# Recognition of a Nuclear Transport Factor 2 Family Protein by a Small Helical Binder

The target is a nuclear transport factor 2 family protein from Gammaproteobacteria, possibly one domain of a longer chain.

Target sequence: MSLIKNFRTKVIASLFCVTCSPWTPAIAGDATTATTATALGQNATPEAIVDAQLAAYNRRDLEGFLSFYAEDAVLANYPDHVTQTGKAEMRTRYQLRFSNPSLHAEIIKRITFGGFVIDHERVVAPPPAEGTLEAVAVYEIKDGKIVRVTFLKN

Starting binder sequence: DFLFAFSSADPNEARTYRILLKRLLRMPSPNAKRALEFVRELVAEGTPEGERRAVQALKSFFFDPYR

Backbone model:
Amino acid sequence: MSLIKNFRTKVIASLFCVTCSPWTPAIAGDATTATTATALGQNATPEAIVDAQLAAYNRRDLEGFLSFYAEDAVLANYPDHVTQTGKAEMRTRYQLRFSNPSLHAEIIKRITFGGFVIDHERVVAPPPAEGTLEAVAVYEIKDGKIVRVTFLKN
Amino acid sequence: DFLFAFSSADPNEARTYRILLKRLLRMPSPNAKRALEFVRELVAEGTPEGERRAVQALKSFFFDPYR
């Protein structure tokens, strides 16, 4: 009998906490919980976009990951060796990449400058390689989308 | 044998496919098996676009391992 009353009281208290915060930050998207560019919102900072994109990568969420990129986005190895042009090519690459259940990427250090996000990254090396790989990724953000990534390796 | 299914008129693309596919077939890892199944699906489409994407996937697998 007393356990039922305690359960109802806890539920009521939780509802009061939720309804008292009209400034819940719906304006600023939470990069770690937004699964797509639409959910993140058009006013997201370049940092939030890159964070959400990396979170989608780590979830192996192909369509969520691609949603943060412009349709004609370019991926290149420094200085300008283009490896991917447009989402169609990216979809082919990342469909295969995301089949690896051990996939993981992390940011070691970040610099931001206007529409640029520059991350020193570390990834779990895909088999047959072992250990980790590192690179610097230079993300260029325009109109709320990643339009170019340049990787500086070794 | 999907080596015979690759019908691209571009001889450089066909040569690249055969070289990289033979290399992939010798790899025992689960990651290589997943890549092989994906390449098989792309080539099975029977279109020039599927074949181009199969070559792209093989190149990406061997020469661009970073994310």

The structures and binding outcomes described here were all computed by a structure prediction model; none was measured.

## 1. Asn31 and Pro65

Phenylalanine in place of Asn31, with glutamic acid in place of Pro65, was predicted to impair binding relative to the parent sequence, here the starting design, which was kept. In the binder's second helix, the Asn31 side chain had hydrogen-bonded to the backbone of target Pro127. Phe31 lost that bond, though it packed against Ser99, Asn100 and Pro127. In the C-terminal loop, Pro65 had packed against target Pro126 and Leu133, which Glu65 only grazed. A charged side chain probably suits that nonpolar patch poorly, but the two mutations cannot be separated.

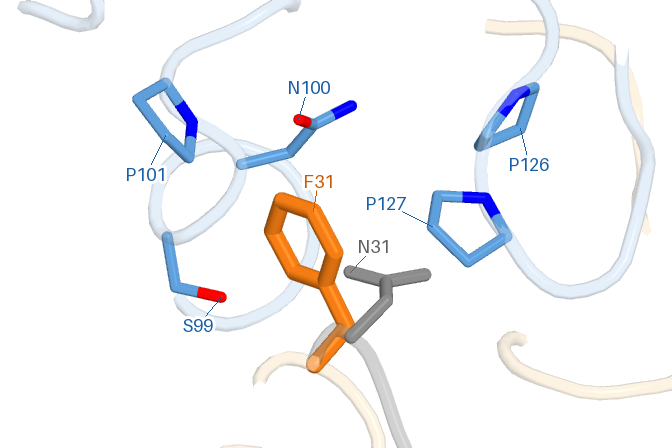
Phenylalanine in place of binder Asn31 (old side chain gray, new one orange), near target Ser99, Asn100 and Pro127 (blue). Each close-up shows one of several predicted models, with close polar atoms joined by dashes; the text follows the consensus of the predictions, so the two can differ.

## 2. Arg53

Glutamine in place of Arg53 was predicted to be severely harmful, and the parent sequence stayed as it was. This third-helix residue packed against target Thr92 both before and after the mutation. The visible losses were next door: binder Gln56 gave up its hydrogen bonds to target Gln84 and to the backbone of Glu89, and its packing on Thr92. Glutamine is shorter and lacks arginine's positive charge, which may matter here, though the contacts do not show how.

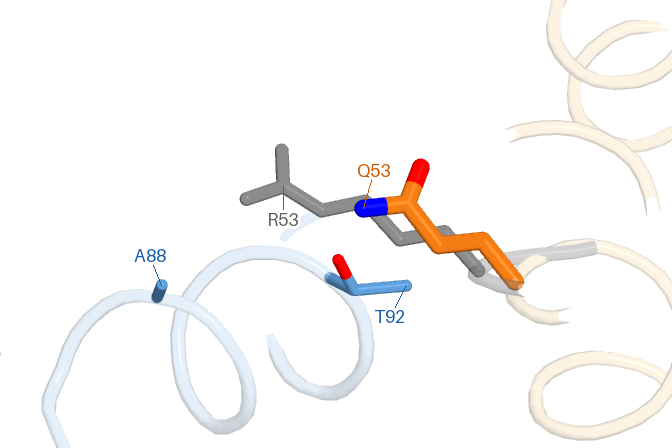
Glutamine in place of binder Arg53, beside target Ala88 and Thr92.

## 3. Ala35 and Phe38

Valine in place of Ala35 and leucine in place of Phe38, made together, were predicted to impair binding greatly. The parent sequence was retained. Both residues lie on the second helix, where Ala35 had packed against target Leu96 and Phe38 against Thr92, Gln95 and Leu96. The model could not place the mutant with confidence, so its contacts cannot be read. Leucine offers less surface than an aromatic ring, a possible reason, but the share due to each mutation is unknown.

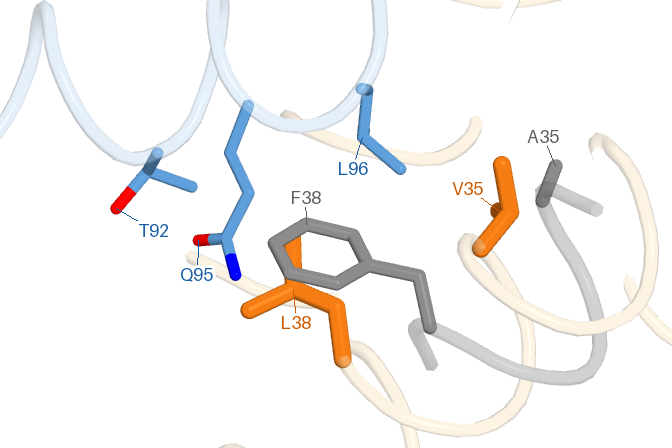
Leucine in place of binder Phe38 and valine in place of Ala35, facing target Thr92, Gln95 and Leu96.

## 4. Phe38 and Arg67

With tyrosine in place of Phe38 and glutamic acid in place of Arg67, binding was predicted to be far weaker, and neither mutation was carried forward. Arg67, at the C-terminus, had formed a salt bridge with target Glu121, hydrogen-bonded to Gln53 and Tyr139, and packed against Tyr57 and Val123. The mutant had no reliable placement. Glu67 would bring a negative charge towards Glu121, a likely source of repulsion, but the change at Phe38 may also have contributed.

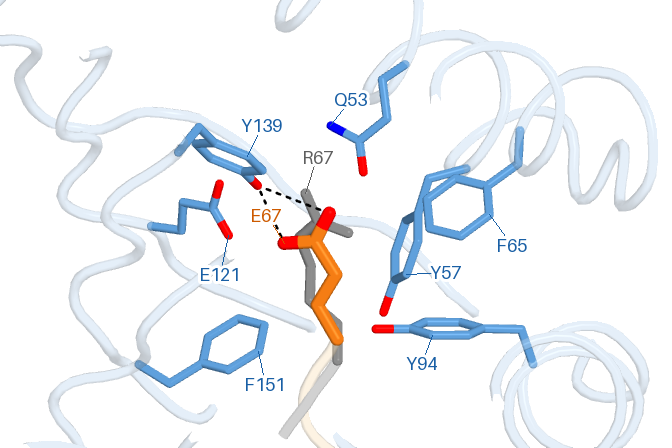
Glutamic acid in place of binder Arg67, among target Gln53, Tyr57, Glu121 and Tyr139.

## 5. Glu13 and Ser60

Glutamine in place of Glu13, paired with aspartic acid in place of Ser60, was predicted to be harmful, so the parent sequence was unchanged. Residue 13, on the first helix, had no lasting contact with the target in either form. On the third helix, Ser60 had hydrogen-bonded to target Arg93, and Asp60 formed a salt bridge with it instead. Meanwhile binder Gln56 lost its hydrogen bonds to Gln84 and the Glu89 backbone. Arg93 already had an acidic partner in binder Asp64, so a second may have added little.

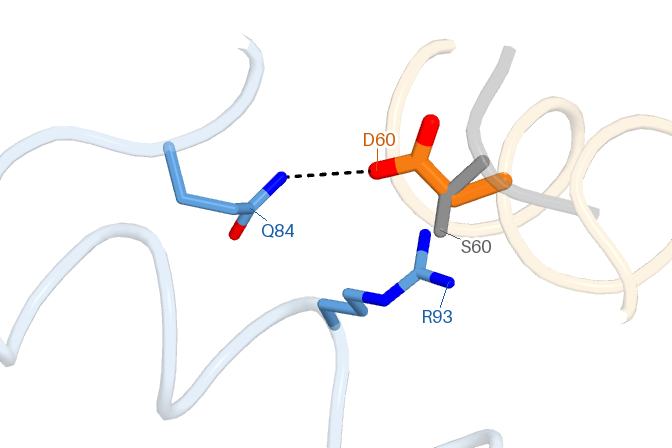
Aspartic acid in place of binder Ser60, with target Gln84 and Arg93.

## 6. Phe38 and Tyr66

Threonine in place of Phe38, combined with glutamic acid in place of Tyr66, was predicted to impair binding by a wide margin. The parent sequence held. In the C-terminal loop, Tyr66 had hydrogen-bonded to target Glu121 and packed against Val123, Leu133, Ala135, Phe151 and Lys153, among others. No trustworthy pose emerged for the mutant. Both mutations replace aromatic surface with smaller or charged groups, which plausibly hurts beside nonpolar residues, but their effects are not separable.

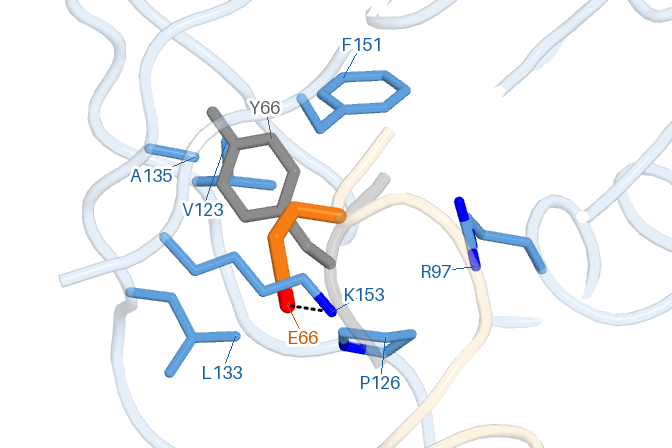
Glutamic acid in place of binder Tyr66, near target Val123, Leu133, Ala135, Phe151 and Lys153.

## 7. Ala57

Leucine in place of Ala57 was predicted to be harmless, leaving binding about the same; the mutation was not adopted. Ala57, on the third helix, had only skimmed target Thr92 and Leu96, whereas Leu57 packed against both. Elsewhere, Phe38 lost its packing on Thr92, and Gln56 exchanged a hydrogen bond with the Glu89 backbone for one with its side chain. The added nonpolar contact may simply have been offset by these shifts.

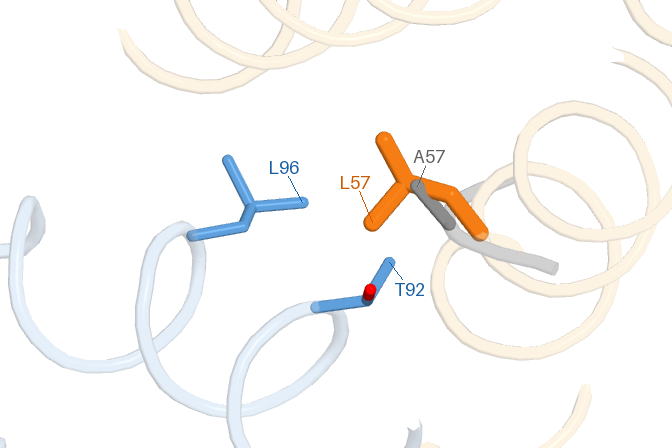
Leucine in place of binder Ala57, against target Thr92 and Leu96.

## 8. Ala57 and Arg67

Asparagine in place of Ala57, along with tryptophan in place of Arg67, was predicted to be strongly harmful, and the parent sequence remained in use. The mutant was not positioned confidently. Tryptophan carries no positive charge, so it could not reproduce the salt bridge from Arg67 to target Glu121. That is a plausible cost, but the polar side chain at position 57 may account for some or all of the damage.

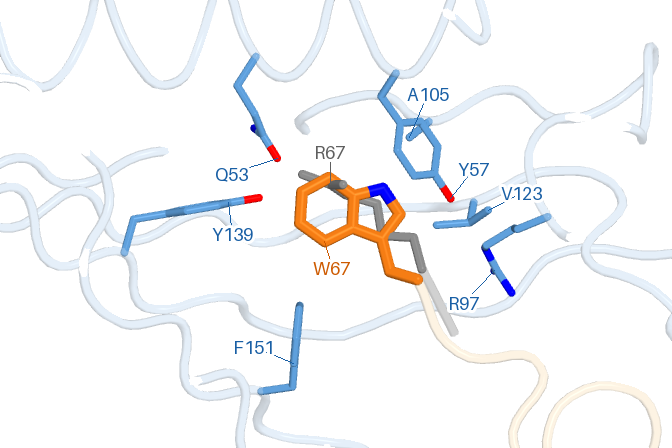
Tryptophan in place of binder Arg67, among target Gln53, Tyr57, Val123, Tyr139 and Phe151.

## 9. Ala57

Lysine in place of Ala57 was predicted to impair binding severely, with no other mutation to share the blame. The parent sequence was kept. Ala57 had lain lightly against target Thr92 and Leu96; for Lys57 the model gave no dependable arrangement. A charged side chain is probably unwelcome beside nonpolar Leu96.

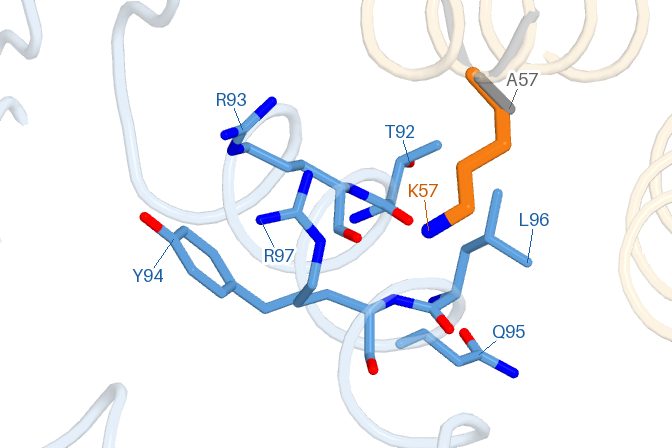
Lysine in place of binder Ala57, laid onto the earlier design's pose near target Thr92, Arg93 and Leu96.

## 10. Asn31 and Pro65

Threonine in place of Asn31 and aspartic acid in place of Pro65 were together predicted to be harmful, and the parent sequence was not altered. Thr31 still packed against target Pro127 but lost the hydrogen bond to its backbone. Asp65 gained a salt bridge with Lys153 and kept its packing on Leu133, but lost Pro126 and the backbone hydrogen bond to Arg97. The new ion pair apparently did not repay these losses, whichever mutation mattered more.

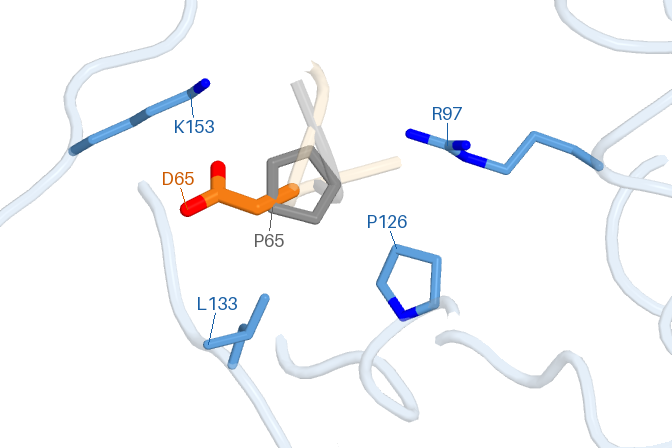
Aspartic acid in place of binder Pro65, near target Arg97, Pro126, Leu133 and Lys153.

## 11. Phe61

Tyrosine in place of Phe61 was predicted to improve binding, and the mutant became the new parent sequence. On the third helix, Phe61 had packed against target Leu96. Tyr61 kept that contact, added Pro126 and Pro127, and hydrogen-bonded to the backbone of Pro127. Some neighbors lost contacts, including Arg34, whose side chain no longer bonded to the Ser99 backbone. Tyrosine probably suits this site because it pairs an aromatic ring with a polar hydroxyl.

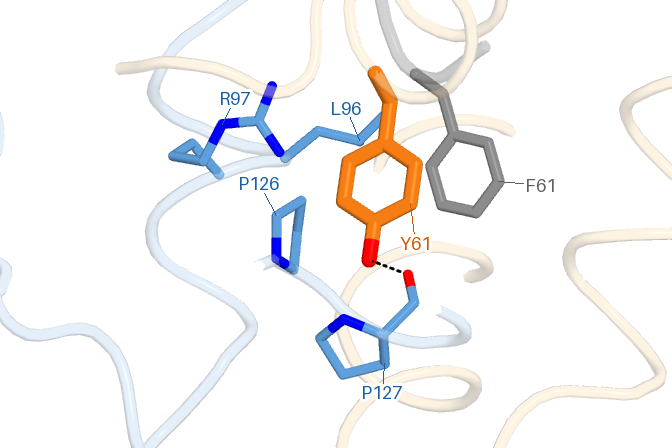
Tyrosine in place of binder Phe61, beside target Leu96, Pro126 and Pro127.

## 12. Ala57

Histidine in place of Ala57, tested in the Tyr61 background, was predicted to be highly detrimental to binding. The parent sequence stood. The alanine had made only light contact with target Thr92 and Leu96, and the histidine variant had no well-defined pose. A polar ring is likely a poor match for Leu96.

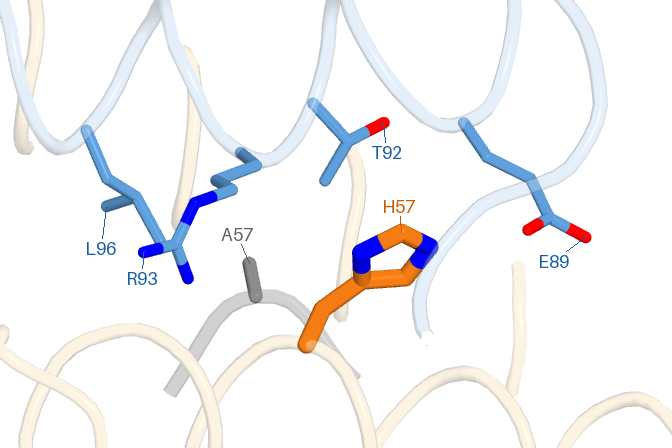
Histidine in place of binder Ala57, near target Glu89, Thr92, Arg93 and Leu96.

## 13. Met27 and Leu58

Leucine in place of Met27, plus valine in place of Leu58, was predicted to impair binding greatly, and the parent sequence was preserved. Met27, in the loop before the second helix, had packed against target Pro127, while Leu58 on the third helix had just reached Leu96. Neither replacement held a lasting contact. Ser60 also lost a backbone hydrogen bond to Arg93, while Tyr66 gained one to Arg97. These modest changes do not fully explain so large a drop.

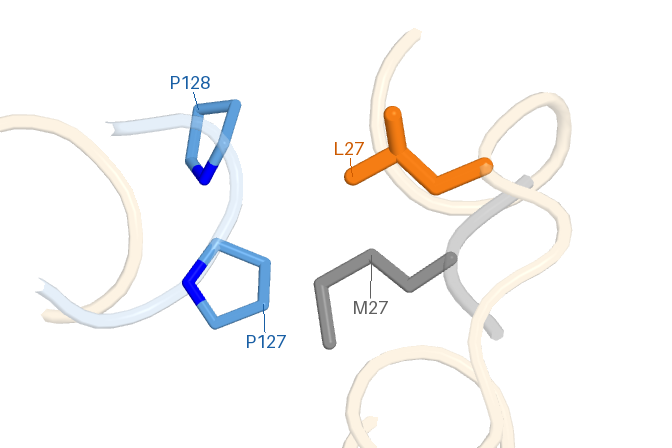
Leucine in place of binder Met27, near target Pro127 and Pro128.

## 14. Met27 and Tyr66

Glutamic acid in place of Met27, joined by threonine in place of Tyr66, was predicted to be helpful; both mutations passed into the new parent sequence. Glu27 merely brushed target Pro128. Thr66 lost the hydrogen bond to Glu121 and much of tyrosine's packing, but kept Phe151 and Lys153 and made backbone hydrogen bonds to Arg93 and Arg97. Binder Arg34 gained a hydrogen bond to Asn100, while Ser60 lost its bonds to Arg93. The contacts do not clearly account for the gain, nor show which mutation produced it.

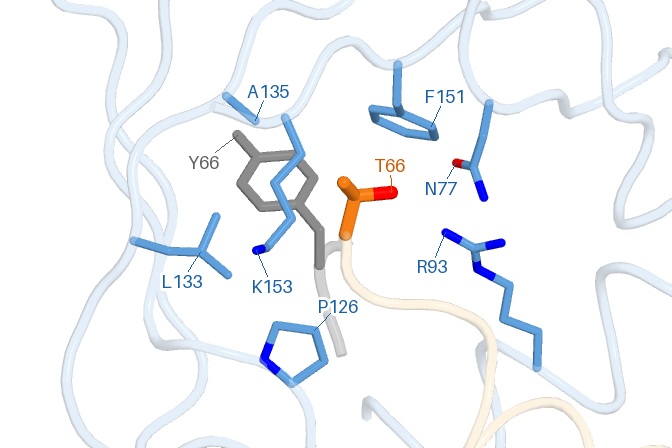
Threonine in place of binder Tyr66, with target Arg93, Leu133, Ala135, Phe151 and Lys153.

## 15. Arg23

Lysine in place of Arg23 was predicted to be harmless, with binding essentially unchanged, and the parent sequence was kept. This first-helix residue had no lasting contact with the target before or after. The swap also preserves the positive charge, so little effect would be expected.

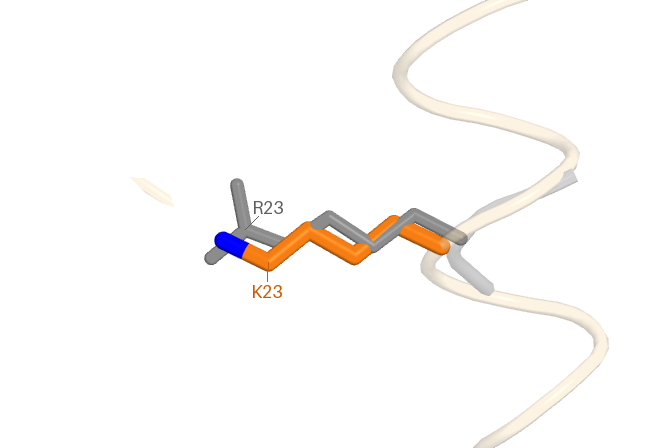
Lysine in place of binder Arg23, with no target residue close enough to be drawn.

## 16. Glu37 and Gln56

Alanine in place of Glu37, together with isoleucine in place of Gln56, was predicted to improve binding, and both were carried forward in a new parent sequence. Residue 37, on the second helix, touched no target residue steadily in either form. On the third helix, Gln56 had hydrogen-bonded to target Thr92; Ile56 instead packed against Thr92 and Glu89. Binder Ser29 and Pro30 also gained contacts with Glu130, while Thr66 lost some of its own. Added nonpolar packing by Ile56 may have helped, but the pair was never split.

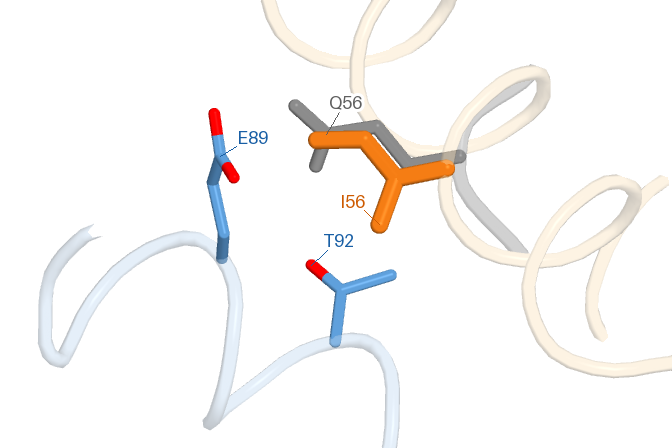
Isoleucine in place of binder Gln56, against target Glu89 and Thr92.

## 17. Ala57

Serine in place of Ala57 was predicted to be very harmful, so the parent sequence was left intact. Ser57 met target Thr92 and Leu96 as lightly as alanine had. Arg53 gained packing on Thr92, but Ser29 and Pro30 lost their contacts with Glu130. Serine's polarity may be unfavorable here, although the contacts explain little of so large an effect.

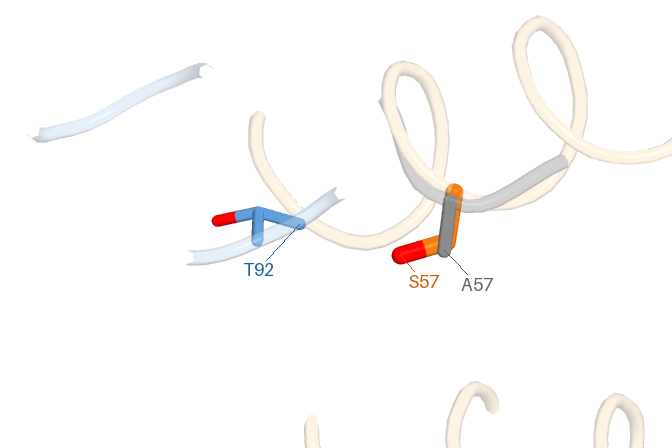
Serine in place of binder Ala57, near target Thr92.

The overall best design was therefore the parent sequence from trial 16, carrying Glu27, Ala37, Ile56, Tyr61 and Thr66. It was predicted to bind far better than the starting design.

Final binder sequence: DFLFAFSSADPNEARTYRILLKRLLREPSPNAKRALAFVRELVAEGTPEGERRAVIALKSYFFDPTR

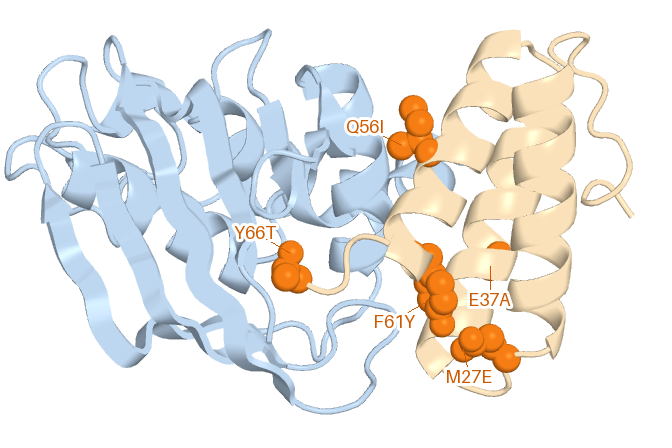
The whole final complex, with the target pale blue, the binder pale orange, and the side chains that differ from the start shown as orange spheres.

## What this target wants from a binder

The predictions favor a binder whose second and third helices cover the target helix bearing Thr92 and Leu96, while its C-terminal loop reaches towards Glu121 and Phe151.

The clearest lessons come from mutations tested alone. Position 61 favors tyrosine over phenylalanine, combining aromatic packing on Leu96 and the nearby prolines with polar capacity. Position 57 favors a nonpolar side chain: alanine and leucine were predicted to be equivalent, while lysine, histidine and serine were each strongly harmful. Position 53 favors arginine, which in the final model hydrogen-bonds to Thr92 and Gln95; glutamine is best avoided.

Other lessons are less certain because mutations came together. Arg67 looks valuable for its salt bridge with Glu121 and its many neighboring contacts, and both designs that replaced it fared far worse. Phe38 is likewise best kept aromatic and nonpolar, since every design that changed it did badly. Asn31 appears useful for its hydrogen bonds around the proline-rich loop, and Pro65 seems preferable to an acidic residue, though these two were only ever changed together. Asp64, never mutated, supplies a salt bridge to Arg93; adding another acid at position 60 was not predicted to help.

Isoleucine at position 56, and glutamic acid at 27 with threonine at 66, belong to favored combinations, but their separate contributions remain unknown. In general, the predictions favor nonpolar side chains beside Leu96, a positive charge facing Glu121, and caution about trading established contacts for a single new ion pair.